The starting design, a 75-residue minibinder of four helices, lay against a DNA helicase from Alphaproteobacteria (possibly a single domain of it), with its third helix on a largely hydrophobic surface.

Target sequence: MKLSAPINRLKRNARLLARDKNIPLHAALDRVARNEGFSSWSLLSAHAAQSRPAAGLFTRLQNGDVLLLGARPGQGKTLRGLELLVDAERKDRQAVFFTLDYSEEETRTHLEKLADTGVCAEGNLEIVASDDISAAFVMQHLAKSAAGTVAVIDYLQILDQQRTKPALAEQLTALSGFAREKGIVLVFLSQIDRSFDARTKALPDIKDIRLPNPVDLKLFTKACFIHGKASSFVALQ

Starting sequence: MKSKMEKLFEETFEDLYDEEEIKVLFGLMEKQKAALKAYAGEDATDGQLILAFIIALFEAMDEIGEEAFEEKLNR

Structure prediction before any mutation:
Amino acid sequence: MKLSAPINRLKRNARLLARDKNIPLHAALDRVARNEGFSSWSLLSAHAAQSRPAAGLFTRLQNGDVLLLGARPGQGKTLRGLELLVDAERKDRQAVFFTLDYSEEETRTHLEKLADTGVCAEGNLEIVASDDISAAFVMQHLAKSAAGTVAVIDYLQILDQQRTKPALAEQLTALSGFAREKGIVLVFLSQIDRSFDARTKALPDIKDIRLPNPVDLKLFTKACFIHGKASSFVALQ
Amino acid sequence: MKSKMEKLFEETFEDLYDEEEIKVLFGLMEKQKAALKAYAGEDATDGQLILAFIIALFEAMDEIGEEAFEEKLNR
């Protein structure tokens, strides 16, 4: 079933409806969803998620790019990282997935979910599941990889889990230089942890933005942030 | 005419928000620019400032809920 317009335009229509009819936004969203043939906005959103919201991401990356691919917890950063690798594989690039959190079997289960949505791996995607993943480990693994190789590291904080690993900033500096020198596309999956602060007002004023501790943003060339079915993309340099 | 920063901001958020919401968010980012530069560095690029703003937005959304956040944005 095709939507009559992109989901962000439908959401805008719902906002206009909510203002015009003086009704809650969730009720307006449900009305717009019913006009599209869905019983609720939640069902429309789930259907739209089977579309490929990250389909253009690979085409926006260049050899030597270091991408921060971020999402809130539960927003599917791993699946989007794998989708990117499948797209790279379809363009005849070497594609490598580094993970601590998943076995190879679990990763292939995620790939089966992508195949159900029409995103099918061609069989060349390499899965590296290891507790020992570090900048040195990744660079050694990719030492002979051709320019244009795409590697996803799931996830950024994995480099900082053990006291025996170098500091995160040191590892990112090494990997960033490696990617630039070899022409490799590195993608770091990052979970932006929820920060609950009971001292914050129930309705915080955006003017009073509290910023987390700095991450060295200069080490990334591009960022993509996933929010539901949509994403934002920004060049950092 | 829109600045380079405003164009980049619009491109960054066009999949999430409509034009009216983007104007409100851009105004909020501009009001916080000094704080964002303190966080991201005085030599931060436009993209790095926008990224710092995105991080702050996600924290605000987590705190009050996405639906409530969007209602405040549309007031």

All structures and changes in binding described here were computed, not measured. Binder residues Leu51, Ile54 and Phe58 gathered around target Phe225, while binder Leu28 and Tyr39, in helix 2, met target Ile206 and Leu211, respectively. Salt bridges flanked this core. Each round was compared with the reference, the best design up to that point. Residues below belong to the binder unless assigned to the target.

In round 1, the Tyr39Trp/Ala56Trp/Ile64Val variant was predicted to be inconsequential. Trp39 and Trp56 hydrogen-bonded to the target backbone at Ile209 and Pro204, respectively, and position 64 moved from target Ala202 to Leu203. The binder shifted and lost salt bridges to target Arg15 and Arg19, perhaps cancelling any benefit. The start remained the reference.

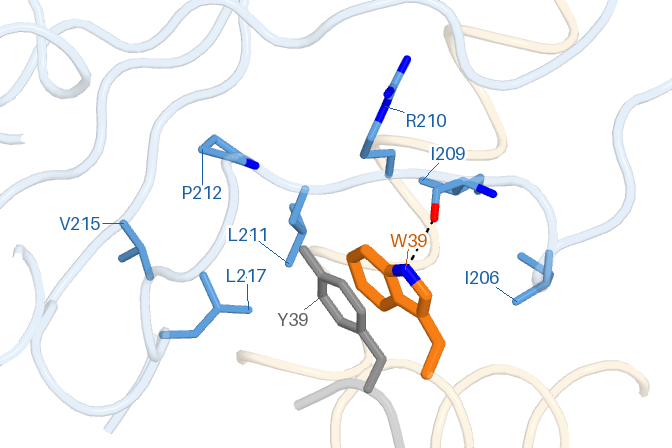
Tyr39Trp near target Ile209 and Leu211, with the old side chain gray, the new one orange and target residues blue. Each close-up shows one of several predicted models, with close polar atoms joined by dashes; only those that persist from model to model count as bonds in the text.

In round 2, swapping in Leu8Glu/Thr45Trp/Glu66Tyr was expected to leave a far weaker binder. The variant could not be placed reliably. Putting a charge where Leu8 had met target Val234 may have been costly, as may removing the salt bridge from Glu66 to target Lys11.

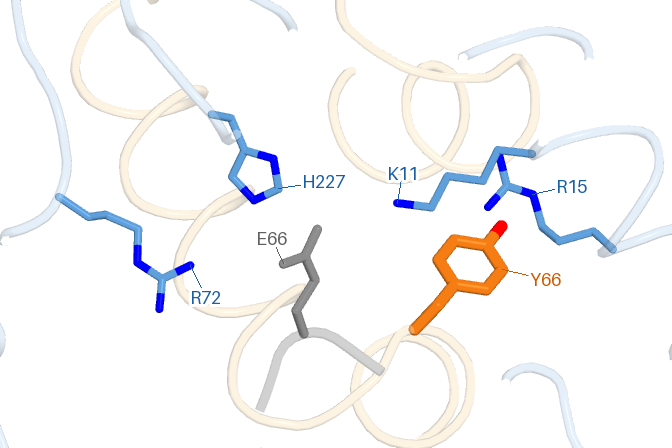
Glu66Tyr, overlaid on the earlier pose, near target Lys11 and His227.

Round 3 tested Leu16Met, and the computed verdict was neutral. In helix 1, the longer methionine kept leucine's contacts with target His227 and Ala230 and also reached target Ser231 and Ser232, while Ile55 lost target Pro212. The replacement was not retained.

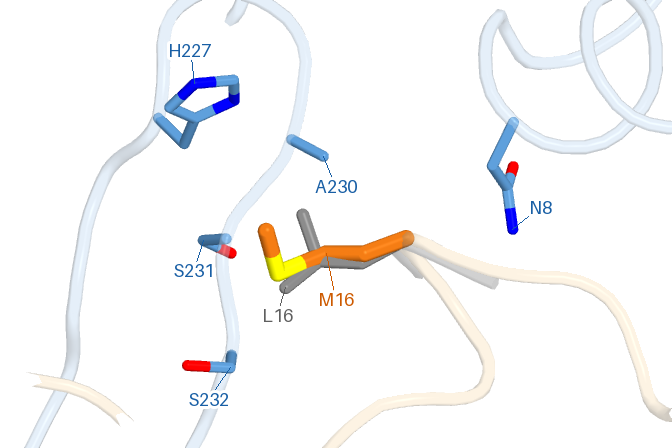
Leu16Met near target His227, Ala230, Ser231 and Ser232.

In round 4, Leu16Ile/Glu21Gln/Glu71Gln probably made no difference to modelled binding. Isoleucine still lay against target His227, suggesting that position 16 accepted several hydrophobic shapes, and both glutamates had only grazed the target. Some peripheral salt bridges disappeared, and the reference stood.

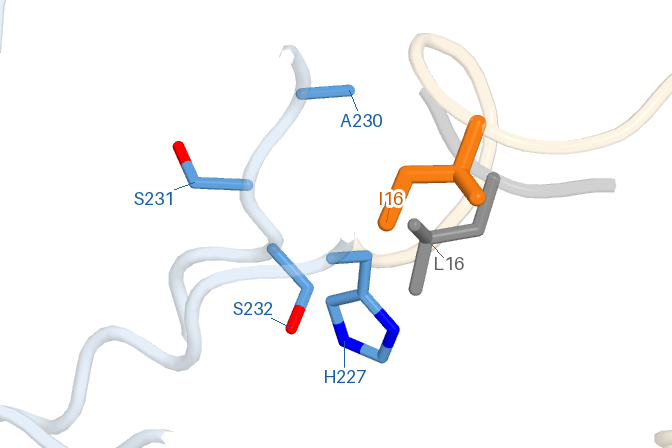
Leu16Ile near target His227, Ser231 and Ser232.

In round 5, the Thr12Val/Gln32Thr/Glu59Ser variant was predicted to be strongly detrimental. Gln32 had hydrogen-bonded to the backbone of target Lys207, whereas Thr12 and Glu59 had made only marginal contact. Without a dependable model of the new complex, the cause stayed unresolved.

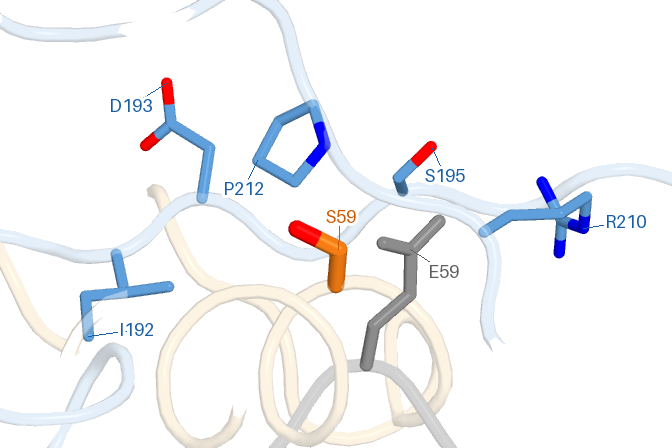
Glu59Ser, overlaid on the earlier pose, near target Ser195, Arg210 and Pro212.

In round 6, introducing Asp43Gln/Ile54Gln/Glu66Ser was expected to weaken binding. It removed the acids paired with target Lys218 and Lys11 and made a neighbour of target Phe225 polar. Any of these could have mattered, but the variant's placement was uncertain.

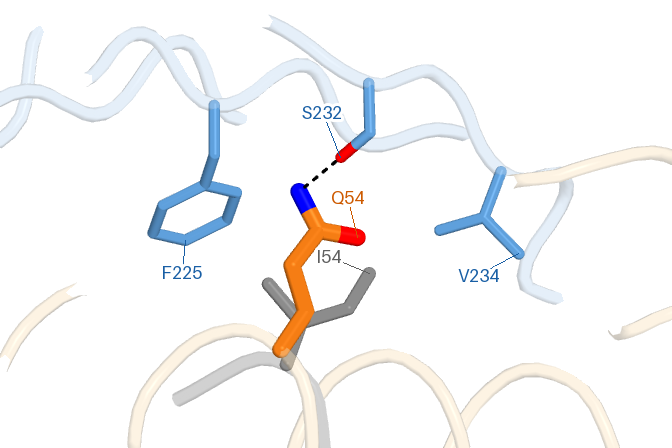
Ile54Gln near target Phe225, Ser232 and Val234.

Round 7 tested Leu51Ala, and the verdict was a large predicted gain. In helix 3, leucine had touched target Leu217, Ala223, Phe225 and Leu236; alanine kept only the phenylalanine. Meanwhile, Ile55 reached target Ile192 and Glu59 settled against target Pro212. Leucine may have crowded this site, with the small methyl group letting the helix seat better. This variant became the reference.

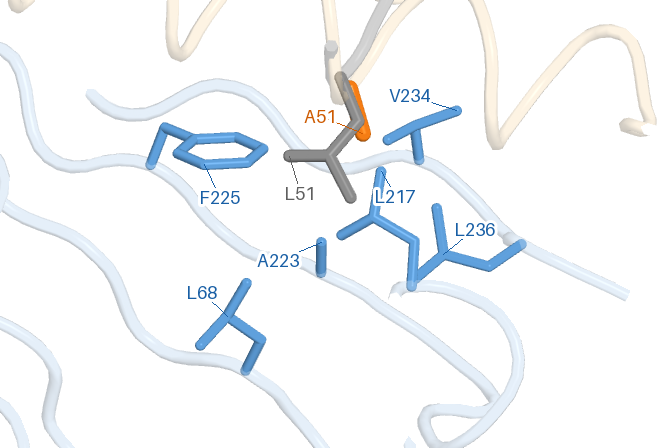
Leu51Ala near target Leu217, Ala223, Phe225 and Leu236.

In round 8, Leu28Phe impaired binding, according to the prediction. Leucine had spanned target Ile206 and Lys207, but phenylalanine met only the former, and Tyr39 and Glu59 lost their packing against target Pro212. The rigid ring apparently fitted less well.

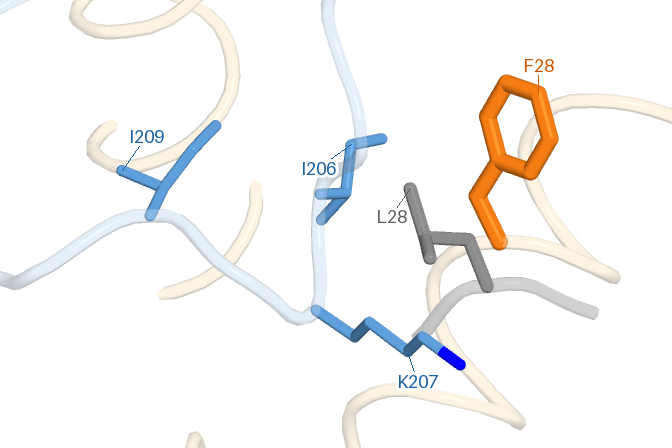
Leu28Phe near target Ile206, Lys207 and Ile209.

In round 9, the Leu8Ile/Leu28Asp/Glu63Trp variant was computed to be highly detrimental. Ile8 scarcely reached target Val234, the charged Asp28 left target Ile206, and Trp63 traded a salt bridge with target Arg194 for contact with target Thr200. The binder also shifted, and the individual effects could not be separated.

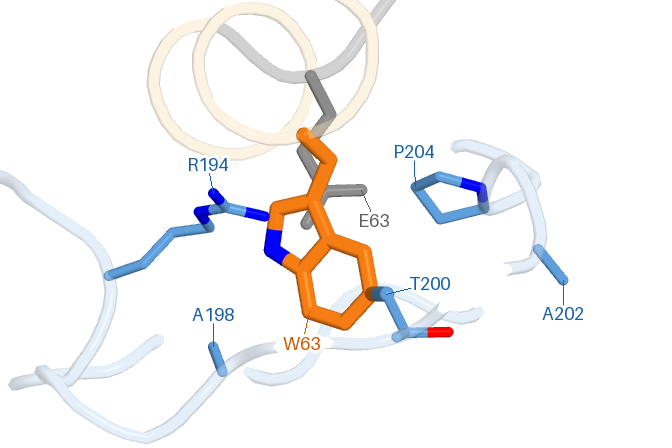
Glu63Trp near target Arg194, Thr200 and Pro204.

In round 10, swapping in Leu28Tyr was expected to give a weaker binder. Tyrosine rested on target Pro204 instead of Ile206 and Lys207, and Gln32 lost its hydrogen bond to the target backbone. Together with round 8, this suggested that aromatic bulk suited position 28 poorly.

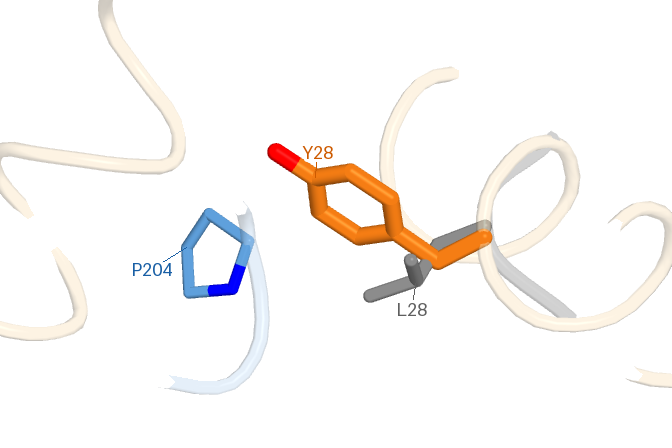
Leu28Tyr near target Pro204, with the old binder overlaid on the new pose.

Round 11 tested Phe13Leu/Glu21Gln/Glu59Tyr, and the computed verdict was a gain. Tyr59 gave up glutamate's salt bridge to target Arg194 and hydrogen bonds to target Asn213, lying instead across target loop residues Ile192, Asp193, Arg194 and Pro212. Gln21 exchanged a salt bridge with target Arg9 for contact with target Arg15, and Leu13 brushed target Ser232. No replacement could be credited alone, and all three entered the reference.

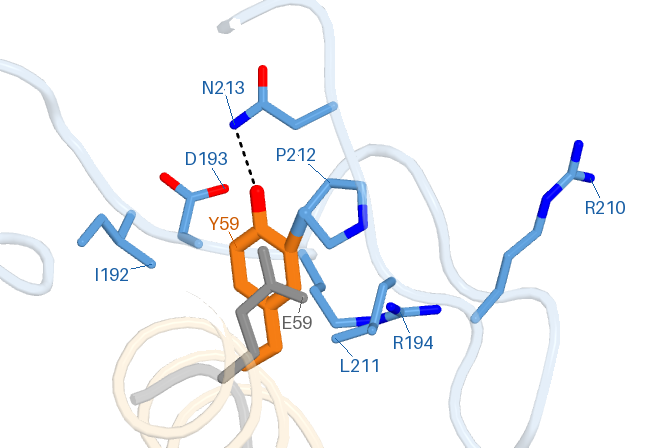
Glu59Tyr near target Ile192, Asp193, Arg194 and Pro212.

In round 12, Glu14Ser/Gln32Asn/Tyr59Ser improved modelled binding. Ser59 kept target Pro212 and hydrogen-bonded to the target backbone at Asp193 and Ser195, as a small hydroxyl-bearing side chain can at close range. Ser14 settled against target Asn8, while the shorter Asn32 lost the bond to target Lys207. All three were carried forward. Ser59 had also appeared in round 5, so its presence alone did not ensure a gain.

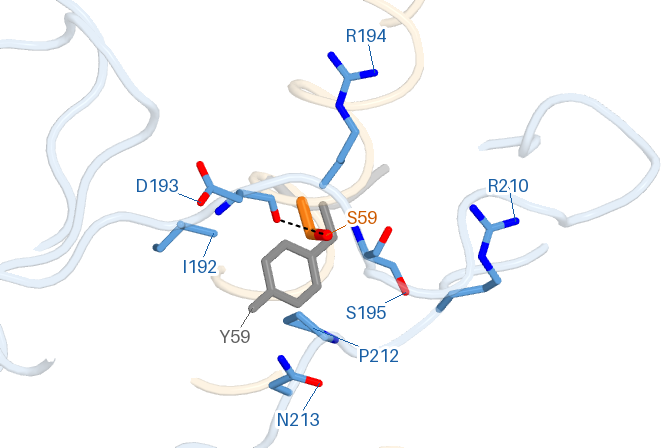
Tyr59Ser near target Asp193, Ser195 and Pro212.

In round 13, the Asp18Tyr/Gly47Tyr/Leu73Trp variant was predicted to be severely detrimental. Loop residue 18 lost its salt bridge to target Arg15, and Trp73 found no stable partner. Tyr47 pressed against target Val234 and Ala235, possibly displacing Leu8, which lost its contact with that valine.

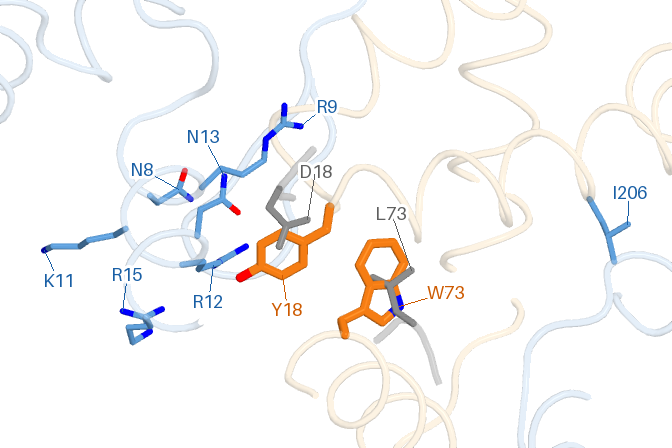
Asp18Tyr/Leu73Trp with target Arg9, Arg12, Arg15 and Ile206.

In round 14, swapping in Ala51Leu was expected to leave a much weaker binder. Leucine regained target Leu217, Ala223 and Leu236, but Asp15 lost its hold on target Lys11, Ala230 and Ser231. This mirrored round 7 and supported the inference that bulk here disturbed the wider fit.

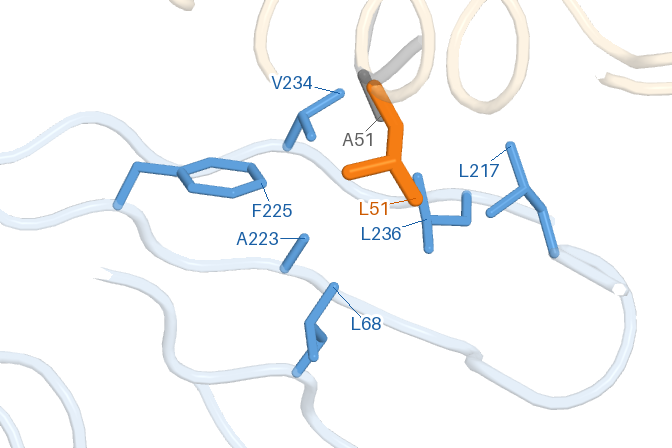
Ala51Leu near target Leu217, Ala223, Phe225 and Leu236.

Round 15 tested Glu19Asp/Ile22Phe/Asp43Gly, and the verdict was a predicted loss. The shorter Asp19 no longer formed a salt bridge with target Arg9, Gly43 could not form one with target Lys218, and Phe22 added little contact. The missing charge pairs were a plausible cause.

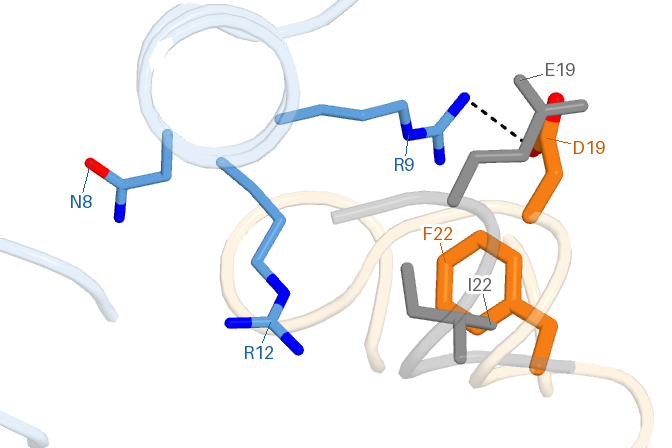
Glu19Asp/Ile22Phe near target Asn8, Arg9 and Arg12.

The best design overall was that of round 12, predicted to bind far better than the start and modelled with confidence. It carried Phe13Leu/Glu14Ser/Glu21Gln/Gln32Asn/Leu51Ala/Glu59Ser.

Final sequence: MKSKMEKLFEETLSDLYDEEQIKVLFGLMEKNKAALKAYAGEDATDGQLIAAFIIALFSAMDEIGEEAFEEKLNR

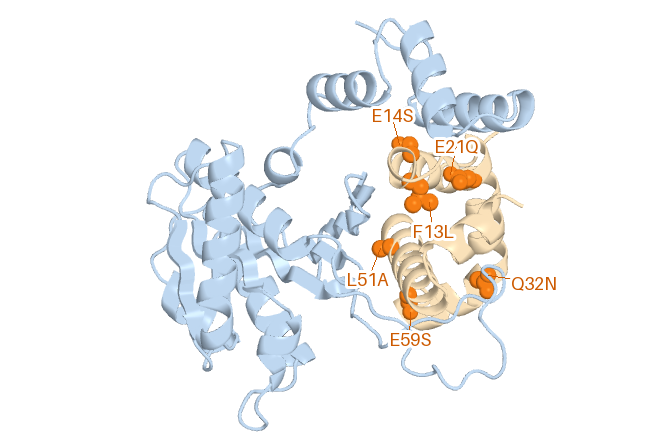
The final complex, with the target pale blue, the binder pale orange and side chains differing from the start as orange spheres.

The predictions favored a hydrophobic face on helix 3, with Ile54, Ile55 and Phe58 around target Phe225 and, most clearly, a small alanine rather than leucine at position 51. Beside target Ile206, they preferred leucine to an aromatic ring at position 28, whereas position 16 tolerated leucine, methionine or isoleucine. Less directly, combined replacements supported serine at 59 against the target's loop backbone, leucine at 8 on target Val234, and acids at 18, 19, 43 and 66 facing the target's arginines and lysines. The changes to avoid were added bulk at 28 or 51, even where it brought more local contact, and probably polar residues in the hydrophobic core or loss of those flanking salt bridges.